Engineer: Here are the two sequences we start from.
Target, a stress responsive A/B barrel domain protein: MFTHIVLFKVKESTKENLEFLKKTLLSMEGNIKELKELEVGIDVIRSDRSYDVAIITRFDTKEDYLAYDVDEFHVERVKKVIGPYIEVSKTIDF
Starting design, a 93-residue minibinder: MTLRERARAVNLRAPEFILAFLEVGAFDDPEVSRTFDAIVGHVTAIPALLRDPGADPDELRRQAREQRATLRQAAPLLRRVRAEKRRASGESQ

The two are predicted to dock like this:
């Protein structure tokens, strides 16, 4: 199992923008065969250390994650849509 | 309204269309792919121009006009694709 987690800070963190980002990320459900688990959350604590949105993705293997990383739906339909909203992204993989 | 206010207002309508296309899919249809890409291109470019006080007002005007035209065309396209998807499923519920 391979886990890819991303934390986003959003340029303008309005309720509308956060909801749009969450729905856009969730649209990958059922559209990318390598993607086995998908979770998206909006931060509810809102501390100085908080990010705004988190995505957790799981794959059977690292190779499946690499296929997901270049997948057309992921890149062209999701990544390009959310990118302009993102100020900071940080990742961890395990 | 000012040019900047009009451009912002037009672009605020784009998210609902983007989500609708993501829900429907059908990106193998070139008209769907082209329309989606155009909406996304304008939804990214307009905020960048709005954040830049020195942005070319002619470029902002062009982006807003093109986005408005694209969104106007997107509504009937979504209706058609949804109808096609219902027929493909064999259900008319």
């Amino acid at each position: 199992m391979f886990t890819h987690i991303v934390l986003f800070k959003v340029k303008e963190s309005t309720k509308e923008n956060l909801e749009f980002l969450k729905k856009t990320l969730l649209s990958m459900e059922g559209n990318i065969k390598e993607l086995k688990e998908l979770e998206v959350g909006i931060d509810v604590i809102r501390s100085d250390r908080s990010y705004d949105v988190a995505i957790i993705t799981r794959f059977d293997t690292k190779e499946d994650y690499l296929a997901y990383d270049v997948d057309e739906f992921h890149v062209e339909r999701v990544k390009k849509v959310i990118g302009p909203y993102i100020e900071v992204s940080k990742t961890i993989d395990f | 309204m000012t040019l900047r206010e009009r451009a912002r207002a037009v672009n605020l309508r784009a998210p609902e269309f983007i989500l609708a296309f993501l829900e429907v899919g059908a990106f193998d249809d070139p008209e769907v792919s082209r329309t989606f890409d155009a909406i996304v291109g304008h939804v990214t470019a307009i905020p960048a121009l709005l954040r830049d006080p020195g942005a070319d007002p002619d470029e902002l005007r062009r982006q807003a006009r093109e986005q408005r035209a694209t969104l106007r065309q997107a509504a009937p396209l979504l209706r058609r694709v949804r109808a096609e998807k219902r027929r493909a499923s064999g259900e008319s519920q």
Where on the target does the binder sit?

Analyst: Mostly on two target helices: one runs through Glu16, Phe20, Lys23, Thr24 and Ser27, the other through Phe73, Arg77, Val81, Pro84 and Tyr85. The loop at Lys11 and Glu12 lies at the edge. The binder's helix 1 places Pro15, Ile18, Leu19 and Leu22 there, and Phe27 follows in a loop. Its helix 2 adds Phe36, Asp37, Val40 and Thr44, with Arg51 near the target's Lys11. Nobody has measured binding here; the structures and the effects are all output from a prediction model.

Engineer: Round one is Leu22→Ile. Leu22 lies against the target's Thr24, Ser27, Phe73 and Arg77. What happens?

Analyst: It is predicted to be strongly deleterious, so the starting design remains the working design. Ile22 has only faint contact with those four residues, although the binder's Val43 now meets Tyr85. Isoleucine is as greasy as leucine but branches differently, so shape is the likely problem.

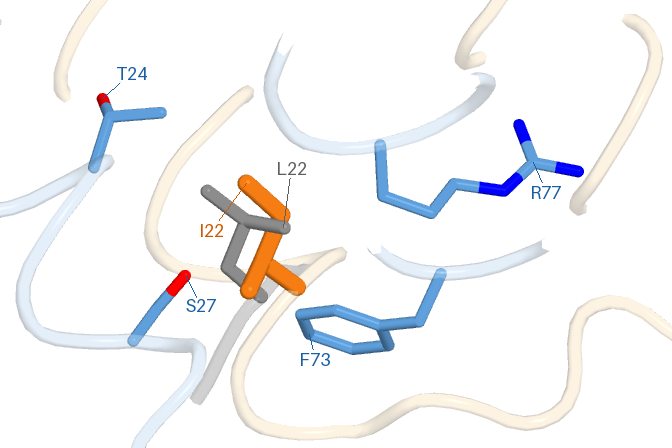
Leu22→Ile, with the old side chain in gray, the new one in orange, and the target's Thr24, Ser27, Phe73 and Arg77 in blue. The close-ups each come from a single predicted structure, whose polar contacts are dashed; a bond that most other predictions lack is treated as absent in the text.

Engineer: Next, Leu19→Phe, also in helix 1. Leu19 rests on the target's Phe20 and Lys23. Does an aromatic ring suit that spot?

Analyst: No, the mutation is predicted to be strongly deleterious, and it is dropped. Phe19 keeps both contacts and adds Thr24, so the contact list doesn't explain the loss. Perhaps the bulkier ring fits poorly.

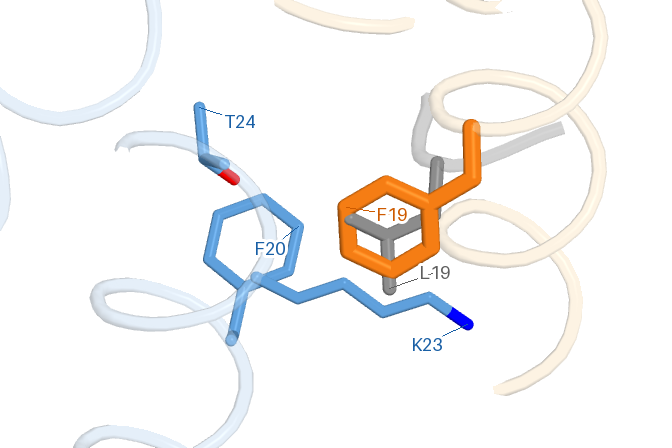
Leu19→Phe, shown with the target's Phe20, Lys23 and Thr24.

Engineer: Round three pairs Pro15→Gln in helix 1 with Arg51→Ala in helix 2. Pro15 touches the target's Phe20, and Arg51 sits near Lys11, a like charge.

Analyst: Together they are predicted to be beneficial, and both carry forward. Gln15 stays against Phe20 and hydrogen-bonds to the target's Asn17 and Tyr85, while Ala51 touches nothing steadily. Elsewhere, the binder's Leu12 now meets Glu16 and its Ser33 hydrogen-bonds to Arg77. The new polar contacts and the relief of repulsion could each contribute; the pair can't separate them.

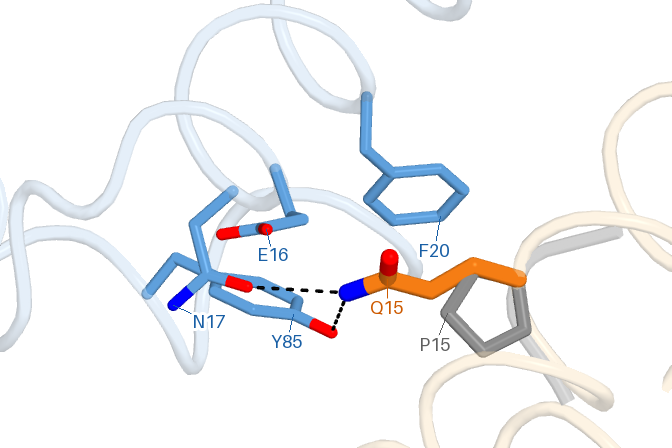
Pro15→Gln, shown with the target's Glu16, Asn17, Phe20 and Tyr85.

Engineer: On that new working design, take Ile39→Thr. Residue 39 is in helix 2 and has no steady target contact.

Analyst: The change is predicted to be neutral, and the working design stays as it is. Thr39 makes no steady contact either, which fits a position away from the interface.

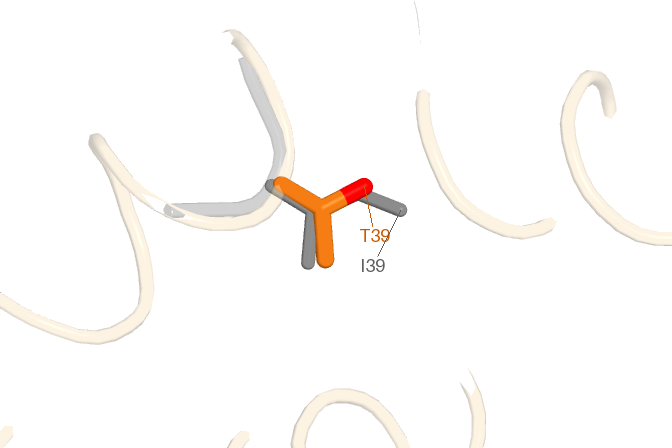
Ile39→Thr, where no target residue is close enough to be drawn.

Engineer: Round five has four mutations: Arg8→His and Leu19→Lys in helix 1, Val43→Arg and Thr44→Ala in helix 2. Leu19 covers Phe20 and Lys23, Val43 meets Tyr85, Thr44 meets Pro84, and Arg8 only grazes Glu12.

Analyst: A strongly deleterious effect is predicted for the set, and none is kept. The model no longer places the binder with confidence, so the new contacts can't be read. Putting a positive charge at 19, near the target's Lys23, is a plausible cause, but the four changes aren't separated.

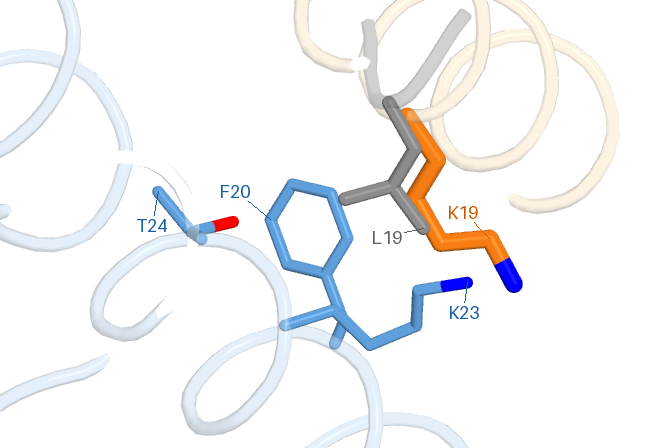
Leu19→Lys, shown with the target's Phe20, Lys23 and Thr24.

Engineer: Now Ile18→Arg with Val43→Ala. Ile18 sits in helix 1 against the target's Phe20 and Val81; Val43 is on Tyr85.

Analyst: This pair is predicted to be strongly deleterious and is discarded. Again the binding pose is uncertain. A charged side chain replaces a greasy one facing Phe20 and Val81, and alanine is smaller than valine; either may hurt.

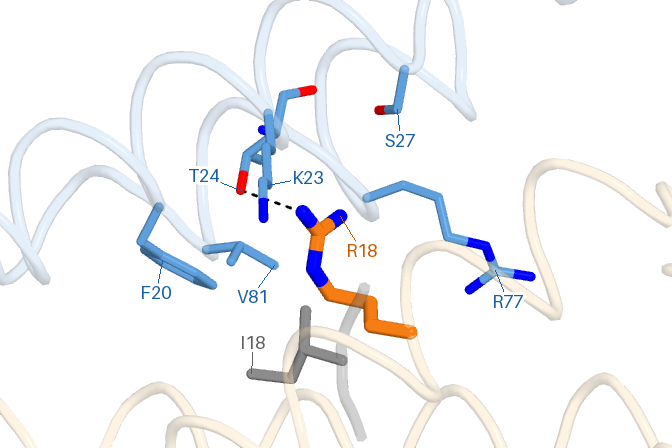
Ile18→Arg, shown with the target's Phe20, Lys23, Thr24, Ser27, Arg77 and Val81.

Engineer: Round seven brings in two tryptophans, Phe27→Trp in the loop and Asp37→Trp in helix 2. Phe27 lies on the target's Arg77, and Asp37 forms a salt bridge with that same arginine.

Analyst: The double mutation is predicted to be strongly deleterious, so the working design is unchanged. Trp27 still covers Arg77, but Trp37 lies on Glu76 and Lys80 instead, and Ser33 loses its hydrogen bond to Arg77. Losing the negative charge beside Arg77 is a likely factor, though Trp27 isn't cleared.

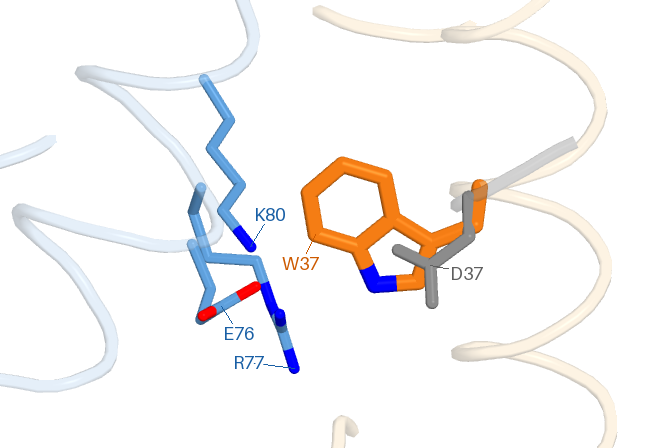
Asp37→Trp, shown with the target's Glu76, Arg77 and Lys80.

Engineer: What about Asp52→Glu, in a loop, with Arg80→Glu in helix 3? Neither residue has a steady target contact.

Analyst: Neutral is the prediction, and neither is adopted. Both positions remain free of steady contact, even with the charge reversed at 80, so they seem to matter little to this interface.

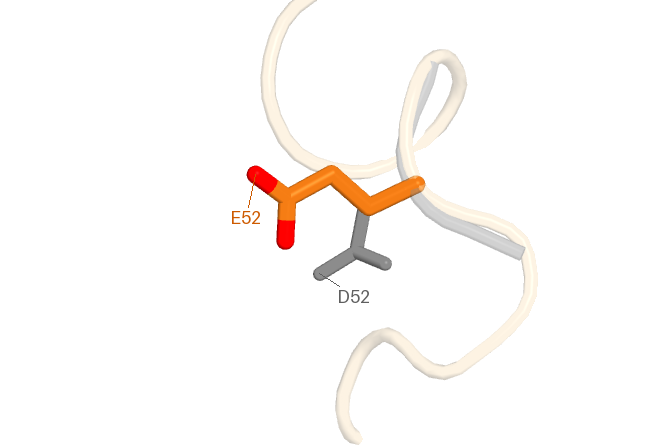
Asp52→Glu, where no target residue is close enough to be drawn.

Engineer: Round nine changes two helix 2 residues, Phe36→Ile and Val40→Asp. Phe36 covers the target's Arg77 and Val81, and Val40 sits on Val81.

Analyst: Together these are predicted to be strongly deleterious, and the working design stands. Asp40 gains a salt bridge with Arg77 and still touches Val81, but Ile36 loses Val81, and the binder's Leu22 and Phe27 both come off Arg77. The new charge pair evidently doesn't make up for the greasy cover lost, though the blame can't be divided.

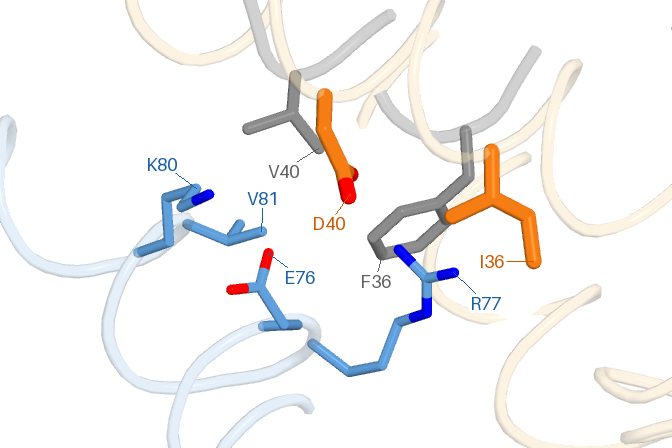
Val40→Asp and Phe36→Ile, shown with the target's Glu76, Arg77, Lys80 and Val81.

Engineer: Next come Ala51→Glu in helix 2 and three helix 3 changes: Arg65→Gln, Gln67→Leu and Pro76→Val. None of the four has a steady target contact.

Analyst: The set is predicted to be beneficial, and all four join the working design. The contacts don't explain why: the helix 3 residues still touch nothing steadily, and Glu51 comes near the target's Glu12, a like charge. Which change helps is unknown.

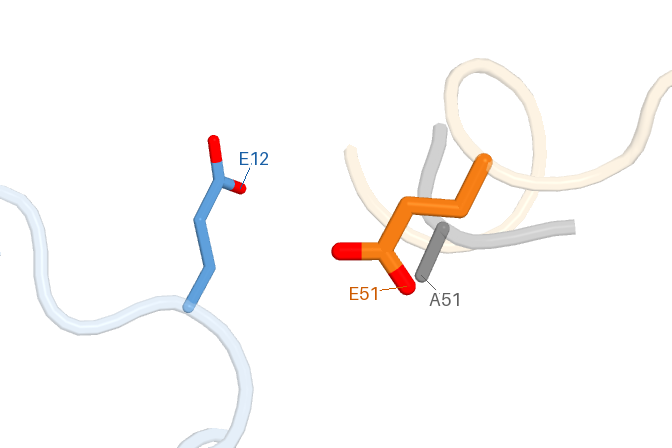
Ala51→Glu, shown with the target's Glu12.

Engineer: Round eleven combines Phe27→Ala with Glu51→Ala. Phe27 covers the target's Arg77, and Glu51 is the residue just introduced near Glu12.

Analyst: It is predicted to be deleterious, if less severely than many earlier failures, and both are rejected. Ala27 hardly reaches Arg77, while the binder's Asp37 picks up a salt bridge with Lys80. Loss of the large aromatic side chain is the likelier reason, but Glu51 changed too.

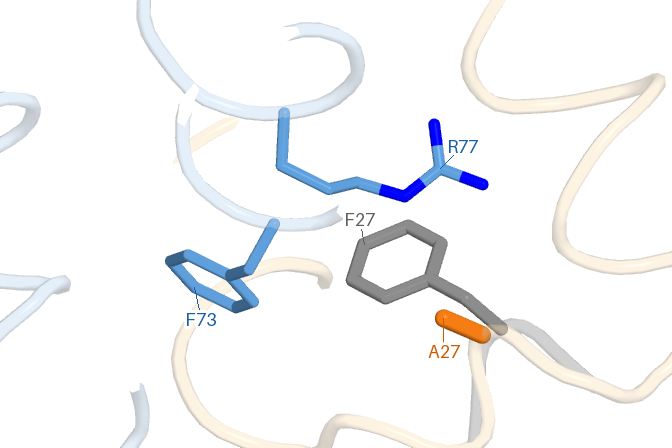
Phe27→Ala, shown with the target's Phe73 and Arg77.

Engineer: Leu19→His comes alone. Leu19 still rests on the target's Phe20 and Lys23.

Analyst: The model calls it strongly deleterious, and leucine stays. His19 keeps both contacts and adds hydrogen bonds to Thr24 and to the backbone of Phe20. Yet Gln15 loses its bond to Asn17, and Ile18 comes off Val81. Extra polar contacts seem a poor trade for leucine's greasy side chain here.

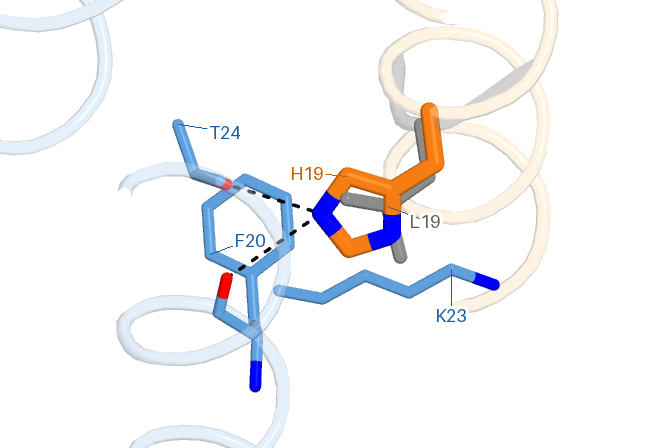
Leu19→His, shown with the target's Phe20, Lys23 and Thr24.

Engineer: Round thirteen is Gln15→Tyr, Phe27→Ser, Ser33→Glu and Phe36→Asp. Gln15 bonds to the target's Asn17 and Tyr85, Ser33 bonds to Arg77, and the two phenylalanines cover Arg77, with Phe36 also on Val81.

Analyst: All four together are predicted to be strongly deleterious, and none is kept. The pose is too uncertain to read contacts. Two aromatic side chains give way to small or charged ones, which probably strips greasy cover, but no single change can be blamed.

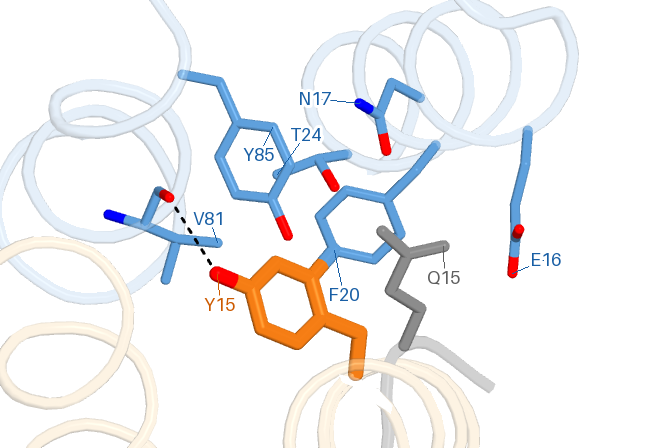
Gln15→Tyr, shown with the target's Glu16, Asn17, Phe20, Thr24, Val81 and Tyr85.

Engineer: Then Leu12→Arg, Gln15→Met, Leu22→Tyr and Asp37→Tyr. Leu12 touches the target's Glu16, and Asp37 holds its salt bridge with Arg77.

Analyst: Strongly deleterious again, by prediction, so the working design holds. Arg12 gains a salt bridge with Glu16, and Glu51 gains one with Lys11. Against that, Met15 makes no hydrogen bonds, Tyr22 no longer covers Phe73, Tyr37 loses the salt bridge, and Val43 leaves Tyr85. The added charge pairs don't offset the combined losses.

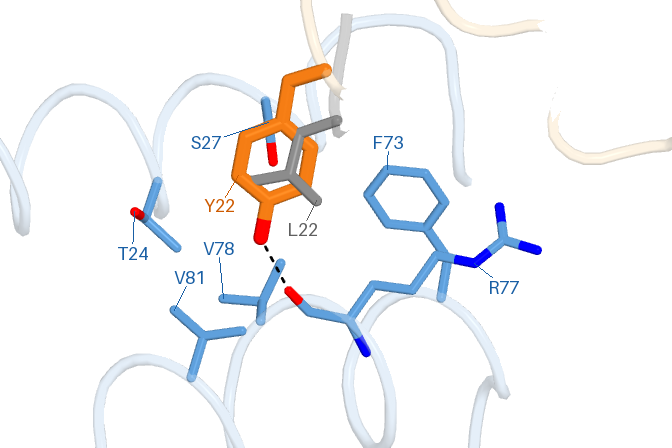
Leu22→Tyr, shown with the target's Thr24, Ser27, Phe73, Arg77, Val78 and Val81.

Engineer: Round fifteen: Leu22→Glu, Phe36→Tyr, Thr44→Val and Glu51→Ile. Thr44 sits on the target's Pro84; the others are as before.

Analyst: The combination is predicted to be strongly deleterious and goes no further. Glu22 keeps only a hydrogen bond to Ser27. Tyr36 bonds to the backbone of Arg77 but loses Val81, Val44 stays on Pro84, and Ile51 has no steady contact. A charge replacing greasy Leu22 is a likely contributor, not a proven one.

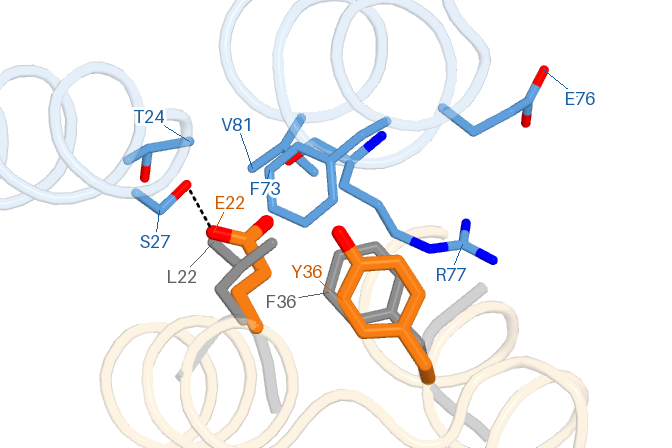
Leu22→Glu and Phe36→Tyr, shown with the target's Thr24, Ser27, Phe73, Glu76, Arg77 and Val81.

Engineer: And Pro47→Leu, alone in helix 2? Pro47 has no steady target contact.

Analyst: This one is predicted to be beneficial, and it becomes the working design. Leu47 reaches the target's Pro84 and Tyr85, and Glu51 now forms a salt bridge with Lys11. The larger greasy side chain probably adds useful cover.

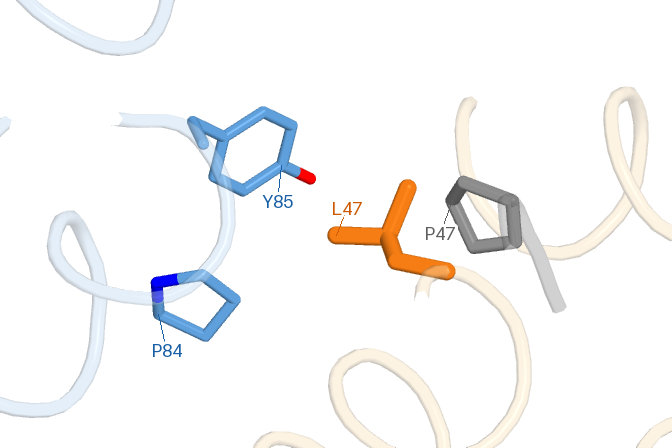
Pro47→Leu, shown with the target's Pro84 and Tyr85.

Engineer: Where does that leave us overall?

Analyst: The design with Pro47→Leu is the best of all, and is predicted to be far better than the start. It carries Pro15→Gln, Pro47→Leu, Arg51→Glu (by way of alanine), Arg65→Gln, Gln67→Leu and Pro76→Val.
Final design: MTLRERARAVNLRAQEFILAFLEVGAFDDPEVSRTFDAIVGHVTAILALLEDPGADPDELRRQAQELRATLRQAAVLLRRVRAEKRRASGESQ

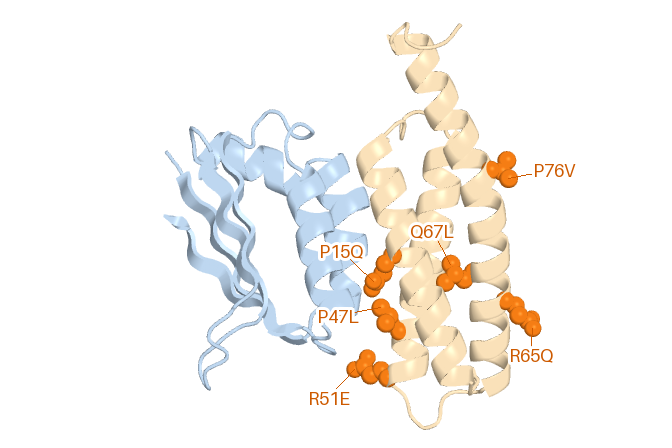
The whole final complex, with the target in pale blue, the binder in pale orange, and the side chains that differ from the start as orange spheres.

Engineer: So what does this target want from a binder?

Analyst: The predictions favor a greasy core with polar contacts around it. Leucine is the clearest need at 19 and 22: phenylalanine and histidine each fail alone at 19, as does isoleucine at 22. Ile18, Val40 and Val43 also appear to want greasy side chains, and Phe27 and Phe36 aromatic ones, though their replacements were only tried in combinations. Even tryptophan at 27 and tyrosine at 36 came in losing sets.

Around that core, glutamine at 15 suits Asn17 and Tyr85, and aspartate at 37 suits Arg77; both readings rest on grouped changes. Leucine at 47 has firmer support, having been tested alone against Pro84 and Tyr85. Glutamate at 51 can pair with Lys11, but its own share of the benefit is unresolved.

What to avoid is putting charge into the greasy core, or giving up good cover for one new hydrogen bond or salt bridge. Positions 39, 52 and 80 tolerate the changes tried. The helix 3 changes at 65, 67 and 76 came with a gain that the contacts leave unexplained.